The target is a DUF1428 domain-containing protein from Bacillaceae.

Target sequence: MAHLLVYLYKIKPEAKEKFLEISAKTNKKFQEYGGVTEQIFKLSPSSKNYGISLIPEKLDVKEDEELWIGLLHFQSEEHVRITMEDFDSDKEVNELLNEFVAHVAPLDHILFGEFVSEHTTIKR

Starting nanobody, numbered sequentially along its chain: QVQLVESGGGLVQAGGSLRLSCAASGSVYFILAMGWYRQAPGKQRELVAAILYDGSIKYADSVKGRFTLSRDNAKNTVYLQMNSLKPEDTAVYYCNVQKFLSYWGQGTQVTVSS

Predicted complex (target, then binder):
């Protein structure tokens, strides 16, 4: 079953350049280890609520913060495991994570969920 | 590539104490959280205590004031001091290291007799 890893990042605008720089470097590693890319999107300003709750309201996104989403699509649980074992073992990756915490955002500004396709395949 | 070595479990009478130890080795870079979970027969595995990347410590409500988690960063080792043990603390205790993947120890039995 396909796995979708979702990251939500609450970051300040002044950290945007460093965030994108680090993301580009970690994506080179994701491509190397798993042939995958974390697709990064910034939340668009929108008045479309359709009578349902908006994500920033539920995540306590501050007025001086931007919300970003990162999406990693994997073909299976095994694909996740193999890719992340190499990612977890890479010293350069771990240094990039330290840079992230030091210059972009503390870890409590990142939300994570892993979604599994039920009877469907998510294609990239 | 994270190996976890647990020790310190056993049988103890209610009101007694035990100290659990877990040493991590291998790819011990950028550990997001390290600590202990437990699982009693017929129950789901539950968090007992964990030290997060920022150094903060979370405890389950059921163990606050009785259990103390500490870390030796130089050895990548965490210790769980368990005092005032109760029969309901009886479980298999698992060391956990959270990175992008979750790594688990083999588990150590703690049995608290009334």
């Amino acid at each position: 079953m396909a796995h979708l890893l979702v990251y939500l990042y609450k970051i300040k605008p002044e950290a945007k350049e460093k965030f994108l720089e680090i993301s580009a470097k970690t994506n080179k590693k994701f491509q190397e280890y798993g042939g995958v890319t974390e697709q990064i999107f910034k939340l668009s300003p929108s008045s479309k609520n359709y009578g349902i709750s908006l994500i920033p309201e539920k995540l306590d996104v501050k007025e001086d913060e931007e919300l970003w989403i990162g999406l990693l699509h994997f073909q299976s649980e095994e694909h996740v495991r193999i890719t992340m074992e190499d990612f977890d073992s890479d010293k350069e990756v771990n240094e990039l994570l330290n840079e992230f915490v030091a210059h972009v955002a503390p870890l409590d500004h990142i939300l994570f969920g892993e979604f599994v396709s039920e009877h469907t395949t998510i294609k990239r | 590539q994270v190996q976890l070595v647990e020790s310190g479990g056993g049988l103890v009478q209610a009101g007694g104490s035990l100290r659990l130890s877990c040493a991590a080795s291998g790819s011990v870079y950028f550990i997001l959280a390290m600590g202990w979970y437990r699982q009693a027969p017929g129950k789901q595995r539950e968090l007992v205590a964990a030290i997060l990347y920022d150094g903060s410590i979370k405890y389950a409500d059921s163990v606050k004031g009785r259990f103390t988690l500490s870390r030796d960063n130089a050895k990548n080792t965490v210790y769980l001091q368990m005092n005032s043990l109760k029969p309901e603390d009886t479980a298999v205790y698992y060391c956990n290291v959270q990175k992008f993947l979750s790594y688990w120890g083999q588990g150590t039995q703690v049995t608290v007799s009334s």

All structures and outcomes described here are computed predictions, and none has been confirmed by experiment.

The first mutant combines Leu101→Ile and Tyr103→Leu in the binder's CDR3. In the parent, initially the starting nanobody, Leu101 rests against target Arg81, Met84 and Glu85, while its backbone and Tyr103 both hydrogen-bond to target Asp88. Should these replacements be adopted, the target is predicted to be held far more weakly, so the parent stays. No reliable pose emerges. Leucine lacks tyrosine's hydroxyl, a plausible cost, but either replacement could be responsible.

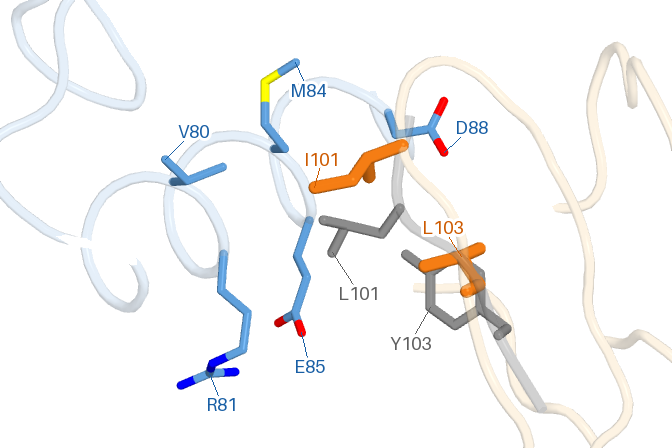
Leu101→Ile and Tyr103→Leu near target Arg81, Met84, Glu85 and Asp88, with old side chains gray, new ones orange and target residues blue. These views use one predicted model apiece and draw its polar contacts as dashes; the text goes by what most predictions agree on, which may be fewer bonds.

Phe30→Leu in CDR1 is paired with Lys99→Arg in CDR3. Phe30 lies against target Asn94, Leu97, Asn98 and Val101, and Lys99 hydrogen-bonds to the backbone of target Asp88. Predicted affinity worsens, and the pair is dropped. The mutant cannot be placed with confidence, leaving it unclear whether the smaller hydrophobe or the bulkier cation is at fault.

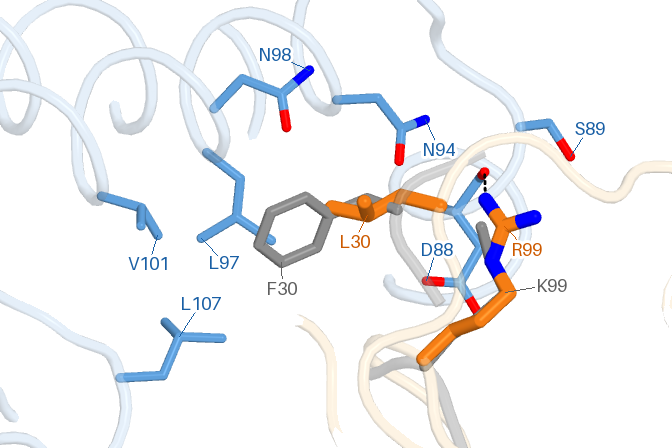
Phe30→Leu and Lys99→Arg with target Asp88, Asn94, Leu97, Asn98 and Val101.

Val28→Thr and Tyr29→Asp alter neighbors in CDR1. Val28 has no stable contact, whereas Tyr29 touches target Ser89 and Asn94. In sum, the pair is a predicted improvement, and this mutant becomes the parent. Thr28 remains unengaged, while Asp29 keeps the Asn94 contact and adds a backbone hydrogen bond to target Asn98. Binder Leu32 now reaches target Leu107, and binder Lys99 bonds to target Asn94. The loop may seat better, though neither replacement can be credited alone.

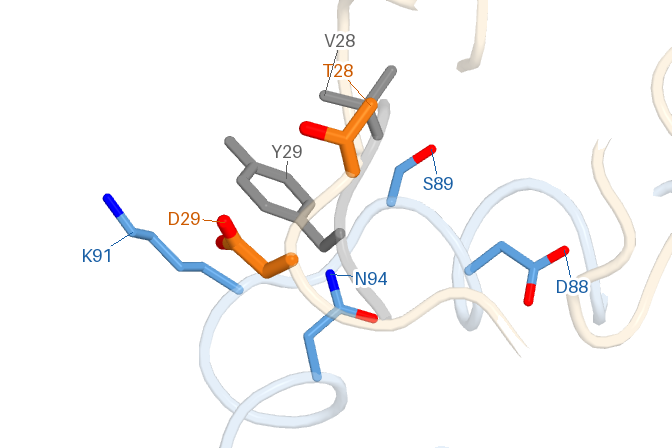
Val28→Thr and Tyr29→Asp with target Asp88, Ser89, Lys91 and Asn94.

The next mutant carries Tyr53→Asn in CDR2 and Gln98→Glu in CDR3. Tyr53 hydrogen-bonds to target Asn98 and touches Val101 and Leu107; the binder's Gln98 makes no lasting contact. The modelled outcome is a more stable complex, and both replacements are carried forward. Asn53 retains only the Leu107 contact, Glu98 has no steady partner, and binder Phe30 now also meets target Leu107. A smaller residue at 53 may leave CDR1 more room, although the added charge could also contribute.

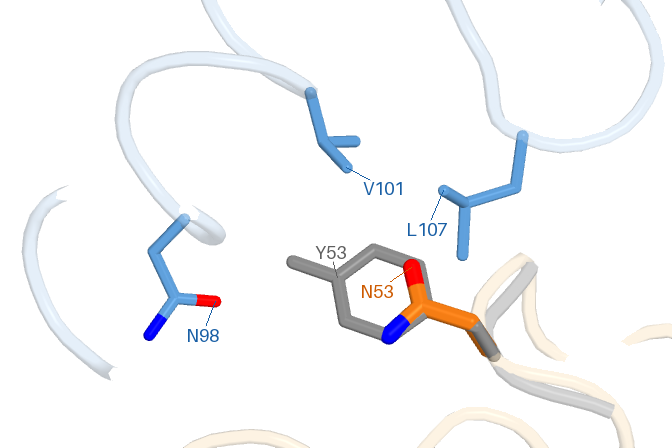
Tyr53→Asn with target Asn98, Val101 and Leu107.

Leu101→Ala shortens the CDR3 side chain that lies along target Arg81, Met84 and Glu85. Computed against the parent, the result is negative for binding, and leucine stays. Ala101 keeps the backbone bond to target Asp88 but no longer reaches Arg81. Despite new contacts from binder Ser27 and Tyr103, binder Leu32 and Asn53 leave target Leu107, and Asp29 loses its bond to target Asn98. Leucine's reach along the helix probably helps to steady the whole interface.

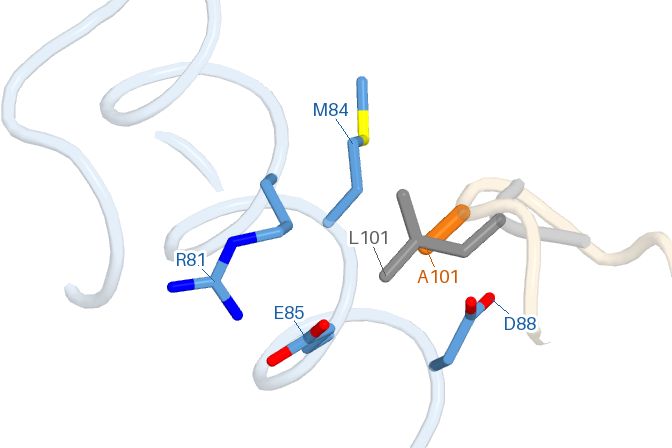
Leu101→Ala with target Arg81, Met84, Glu85 and Asp88.

Leu32→Phe enlarges a CDR1 residue that touches target Leu107. With this replacement, the target is expected to be held more tightly, and the mutant becomes the parent. Phe32 meets the same leucine, while binder Lys99 loses its bond to the backbone of target Asp88. No new partner explains the gain, but the broad ring may cover the nonpolar side chain more fully.

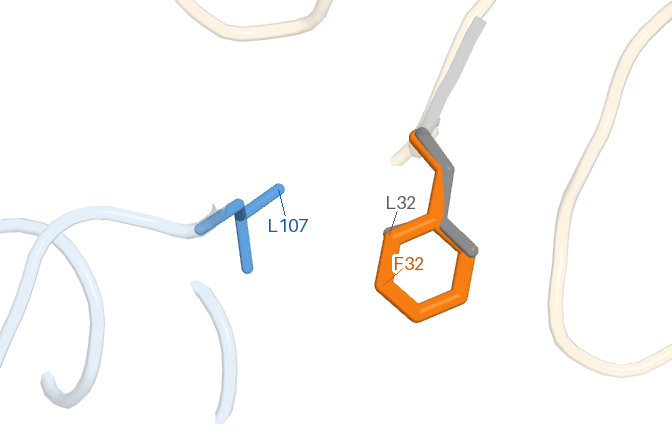
Leu32→Phe with target Leu107.

Asp29→Phe and Lys99→Leu exchange two binder charges for hydrophobic groups. Asp29 contacts target Asn94 and Asn98, while Lys99 lies against target Asp88 and bonds to Asn94. Modelled affinity falls, and neither replacement is kept. Phe29 only grazes Asp88 and Asn94, Leu99 retains just the Asp88 contact, and binder Phe100 loses its contact with target Tyr7. This polar patch seems poorly matched to nonpolar side chains.

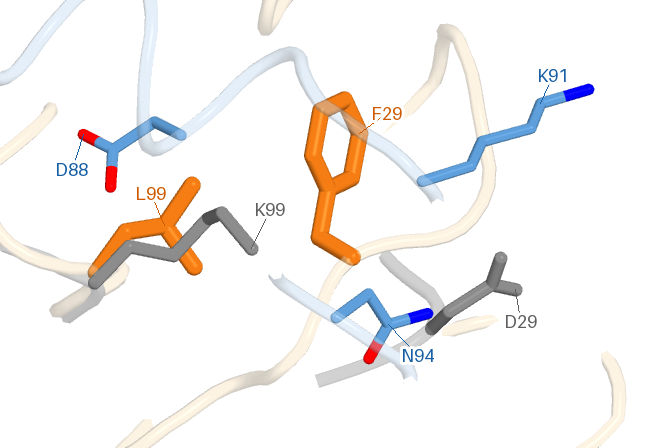
Asp29→Phe and Lys99→Leu with target Asp88, Lys91 and Asn94.

Phe30→His and Tyr103→Trp change aromatic rings in CDR1 and CDR3. Phe30 covers the target helix from Asn94 to Val101, and Tyr103 touches and bonds to target Asp88. The prediction amounts to a large setback, so the parent stands. No dependable pose is available to explain it. Histidine may be too polar for target Leu97 and Val101, or tryptophan may be unable to reproduce the hydroxyl's bond.

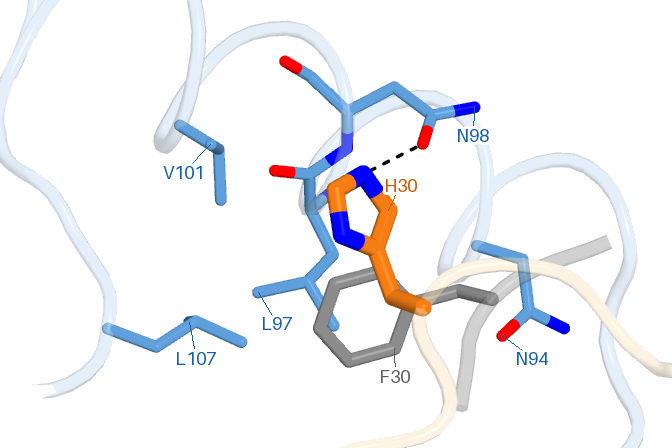
Phe30→His with target Asn94, Leu97, Asn98 and Val101.

Lys99→Tyr alone replaces the CDR3 lysine that contacts target Asp88 and hydrogen-bonds to Asn94. It is predicted to destabilize the complex greatly and is discarded. Tyr99 still touches Asp88, but the bond to Asn94 disappears, as does binder Asp29's contact with that residue. A flexible chain ending in a positive amine probably suits the space between an acid and an amide better than a rigid ring does.

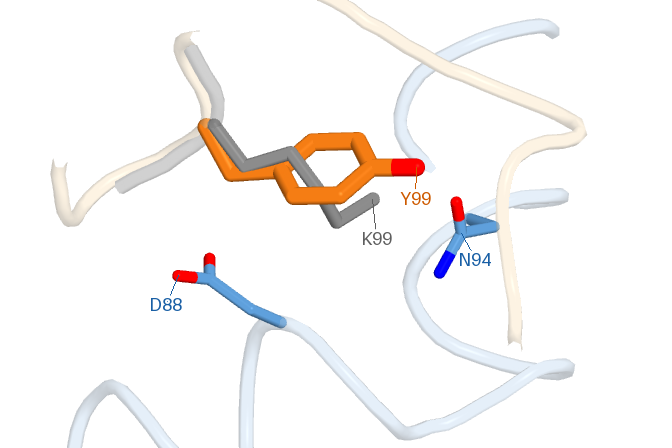
Lys99→Tyr with target Asp88 and Asn94.

Phe100→Gly and Leu101→Ile sit side by side in CDR3. Phe100 nestles among target Tyr7, Met84, Phe87 and Leu97, and Leu101 spans target Arg81, Met84 and Glu85. Relative to the parent, the computed effect on binding is strongly negative, and the pair is rejected. Both backbone bonds to target Asp88 survive, but all the ring's packing is gone and Ile101 misses Arg81. An emptied hydrophobic pocket is a likely cost, though this mutant cannot separate the two replacements.

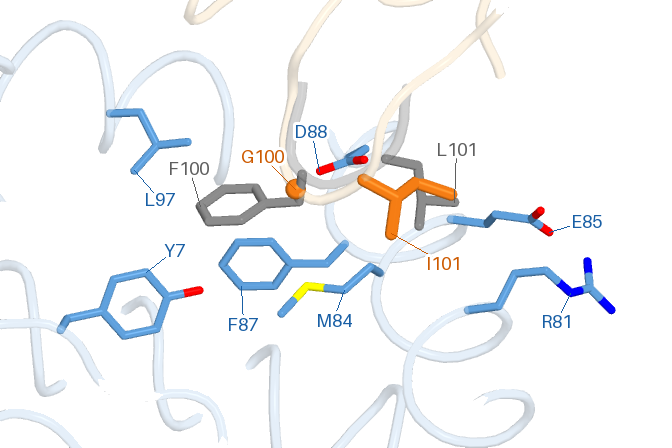
Phe100→Gly and Leu101→Ile with target Tyr7, Arg81, Met84, Phe87 and Leu97.

In CDR1, Phe30→Gln accompanies Phe32→Trp. Phe30 contacts target Asn94, Leu97, Asn98 and Val101, and Phe32 contacts target Leu107. Should both be adopted, the predicted hold on the target is much weaker, so the phenylalanines remain. Gln30 bonds to Asn98 but gives up Leu97, Val101 and the backbone bond to Asn94, while Trp32 shifts from Leu107 to Leu97. Binder Asp29 and Lys99 also lose hydrogen bonds. The new polar contact apparently cannot repay the disturbed packing.

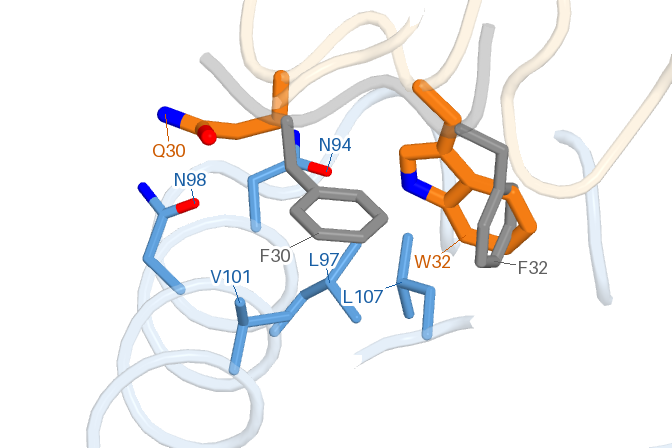
Phe30→Gln and Phe32→Trp with target Asn94, Leu97, Asn98, Val101 and Leu107.

Ser27→Asn in CDR1 is joined by Phe100→Tyr in CDR3. Ser27 only brushes target Asp88, Ser89 and Asn94, whereas Phe100 occupies the pocket beside target Tyr7. Predicted affinity declines, and the parent is retained. Asn27 bonds to Asn94 and the Asp88 backbone, but Tyr100 loses Tyr7, and binder Asp29 and Phe30 lose their backbone bonds. Binder Asp54 also comes close to the like-charged target Asp108. The pocket may resist a hydroxyl, or Asn27 may displace its loop.

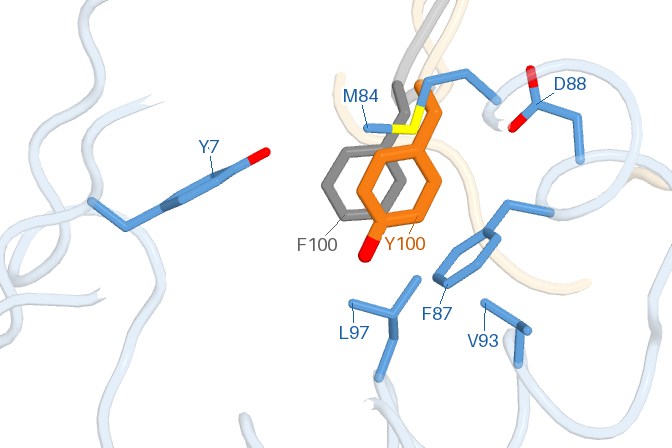
Phe100→Tyr with target Tyr7, Met84, Phe87 and Leu97.

Asn53→Phe and Tyr103→His alter a CDR2 contact with target Leu107 and a CDR3 contact with target Asp88, respectively. Taken together, they are a large predicted setback and are not kept. Phe53 adds target Val101, and His103 still bonds to Asp88 but no longer packs against it. Binder Asp29, Phe30 and Lys99 lose their hydrogen bonds to target Asn98 or Asn94. Extra packing at 53 may come at the price of this polar network, although His103 could share the blame.

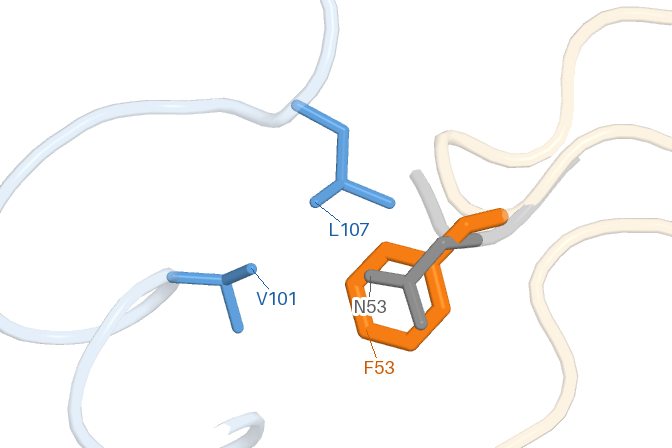
Asn53→Phe with target Val101 and Leu107.

Phe100→Tyr returns with Tyr103→Ser, changing the CDR3 residues that fill the target's hydrophobic pocket and bond to its Asp88. The modelled complex is greatly destabilized, and the parent is unchanged. Without a trustworthy pose the cause is uncertain, but serine's hydroxyl probably cannot reach as far as tyrosine's.

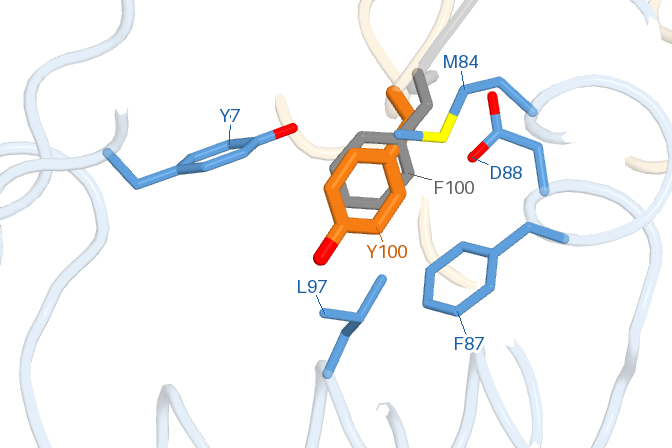
Phe100→Tyr with target Tyr7, Met84, Phe87, Asp88 and Leu97.

Phe100→Gly, now on its own, removes the ring that contacts target Tyr7, Met84, Phe87 and Leu97. Computed against the parent, it is strongly negative for binding and is set aside. Gly100 keeps only its backbone bond to target Asp88, and binder Lys99 regains a bond to that residue's backbone. Losing phenylalanine is thus damaging by itself, probably because the pocket empties and glycine loosens the loop.

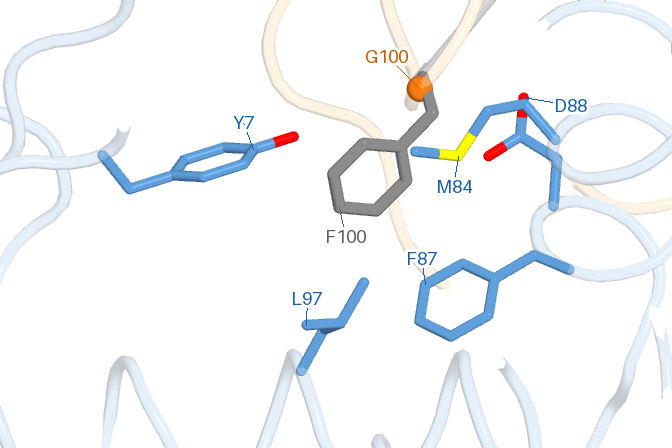
Phe100→Gly with target Tyr7, Met84, Phe87 and Leu97.

Asp29→Asn and Lys99→Arg are conservative replacements in CDR1 and CDR3. Asp29 contacts target Asn94 and Asn98, and Lys99 bridges target Asp88 and Asn94. With both in place, the target is expected to be held far more weakly, so neither is adopted. Asn29 bonds to Asn98 and the Asn94 backbone, and Arg99 forms a salt bridge with Asp88, yet binder Phe30 loses its contacts with both target asparagines. The new bonds seem not to compensate for unseating Phe30.

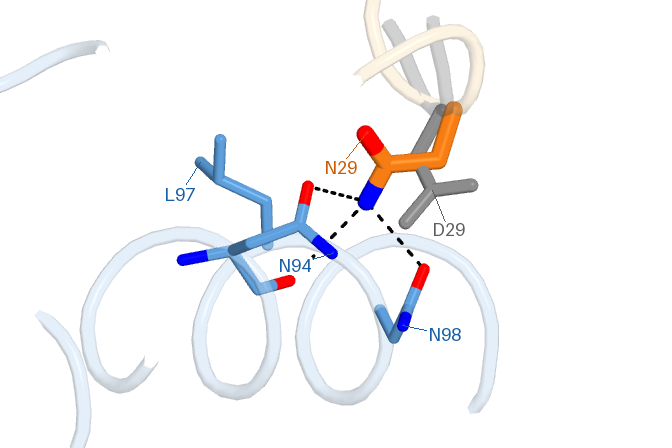
Asp29→Asn with target Asn94, Leu97 and Asn98, the old binder laid onto the new pose.

The best design overall carries Val28→Thr, Tyr29→Asp, Leu32→Phe, Tyr53→Asn and Gln98→Glu. It is predicted to bind far better than the starting nanobody, with a confidently modelled interface.

Final sequence: QVQLVESGGGLVQAGGSLRLSCAASGSTDFIFAMGWYRQAPGKQRELVAAILNDGSIKYADSVKGRFTLSRDNAKNTVYLQMNSLKPEDTAVYYCNVEKFLSYWGQGTQVTVSS

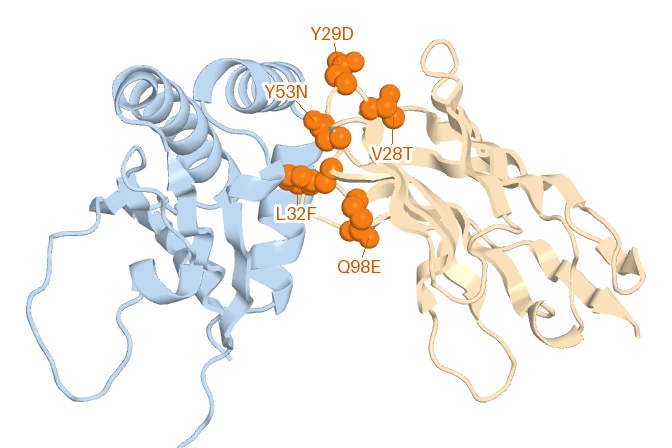
The final complex, with the target pale blue, the binder pale orange and side chains that differ from the start as orange spheres.

The predictions favor a binder that covers this target's nonpolar patches with well-fitted hydrophobic side chains. Phe100 belongs among target Tyr7, Met84, Phe87 and Leu97, Leu101 along target Arg81, Met84 and Glu85, and Phe32 on target Leu107. Phe30, although changed only in pairs, appears to suit target Leu97 and Val101. For the polar surface, they favor Lys99 between target Asp88 and Asn94 and, again on paired evidence, Tyr103 at target Asp88 and the small polar residues Asp29 and Asn53 on the binder.

The predictions disfavor truncating binder positions 100 or 101 and placing tyrosine at 99. Mutants with polar residues at 30, tyrosine at 100 or any replacement tried at 103 also fare poorly. Added hydrogen bonds or salt bridges bring no predicted gain when the CDR1 backbone loses its bonds to target Asn94 or Asn98.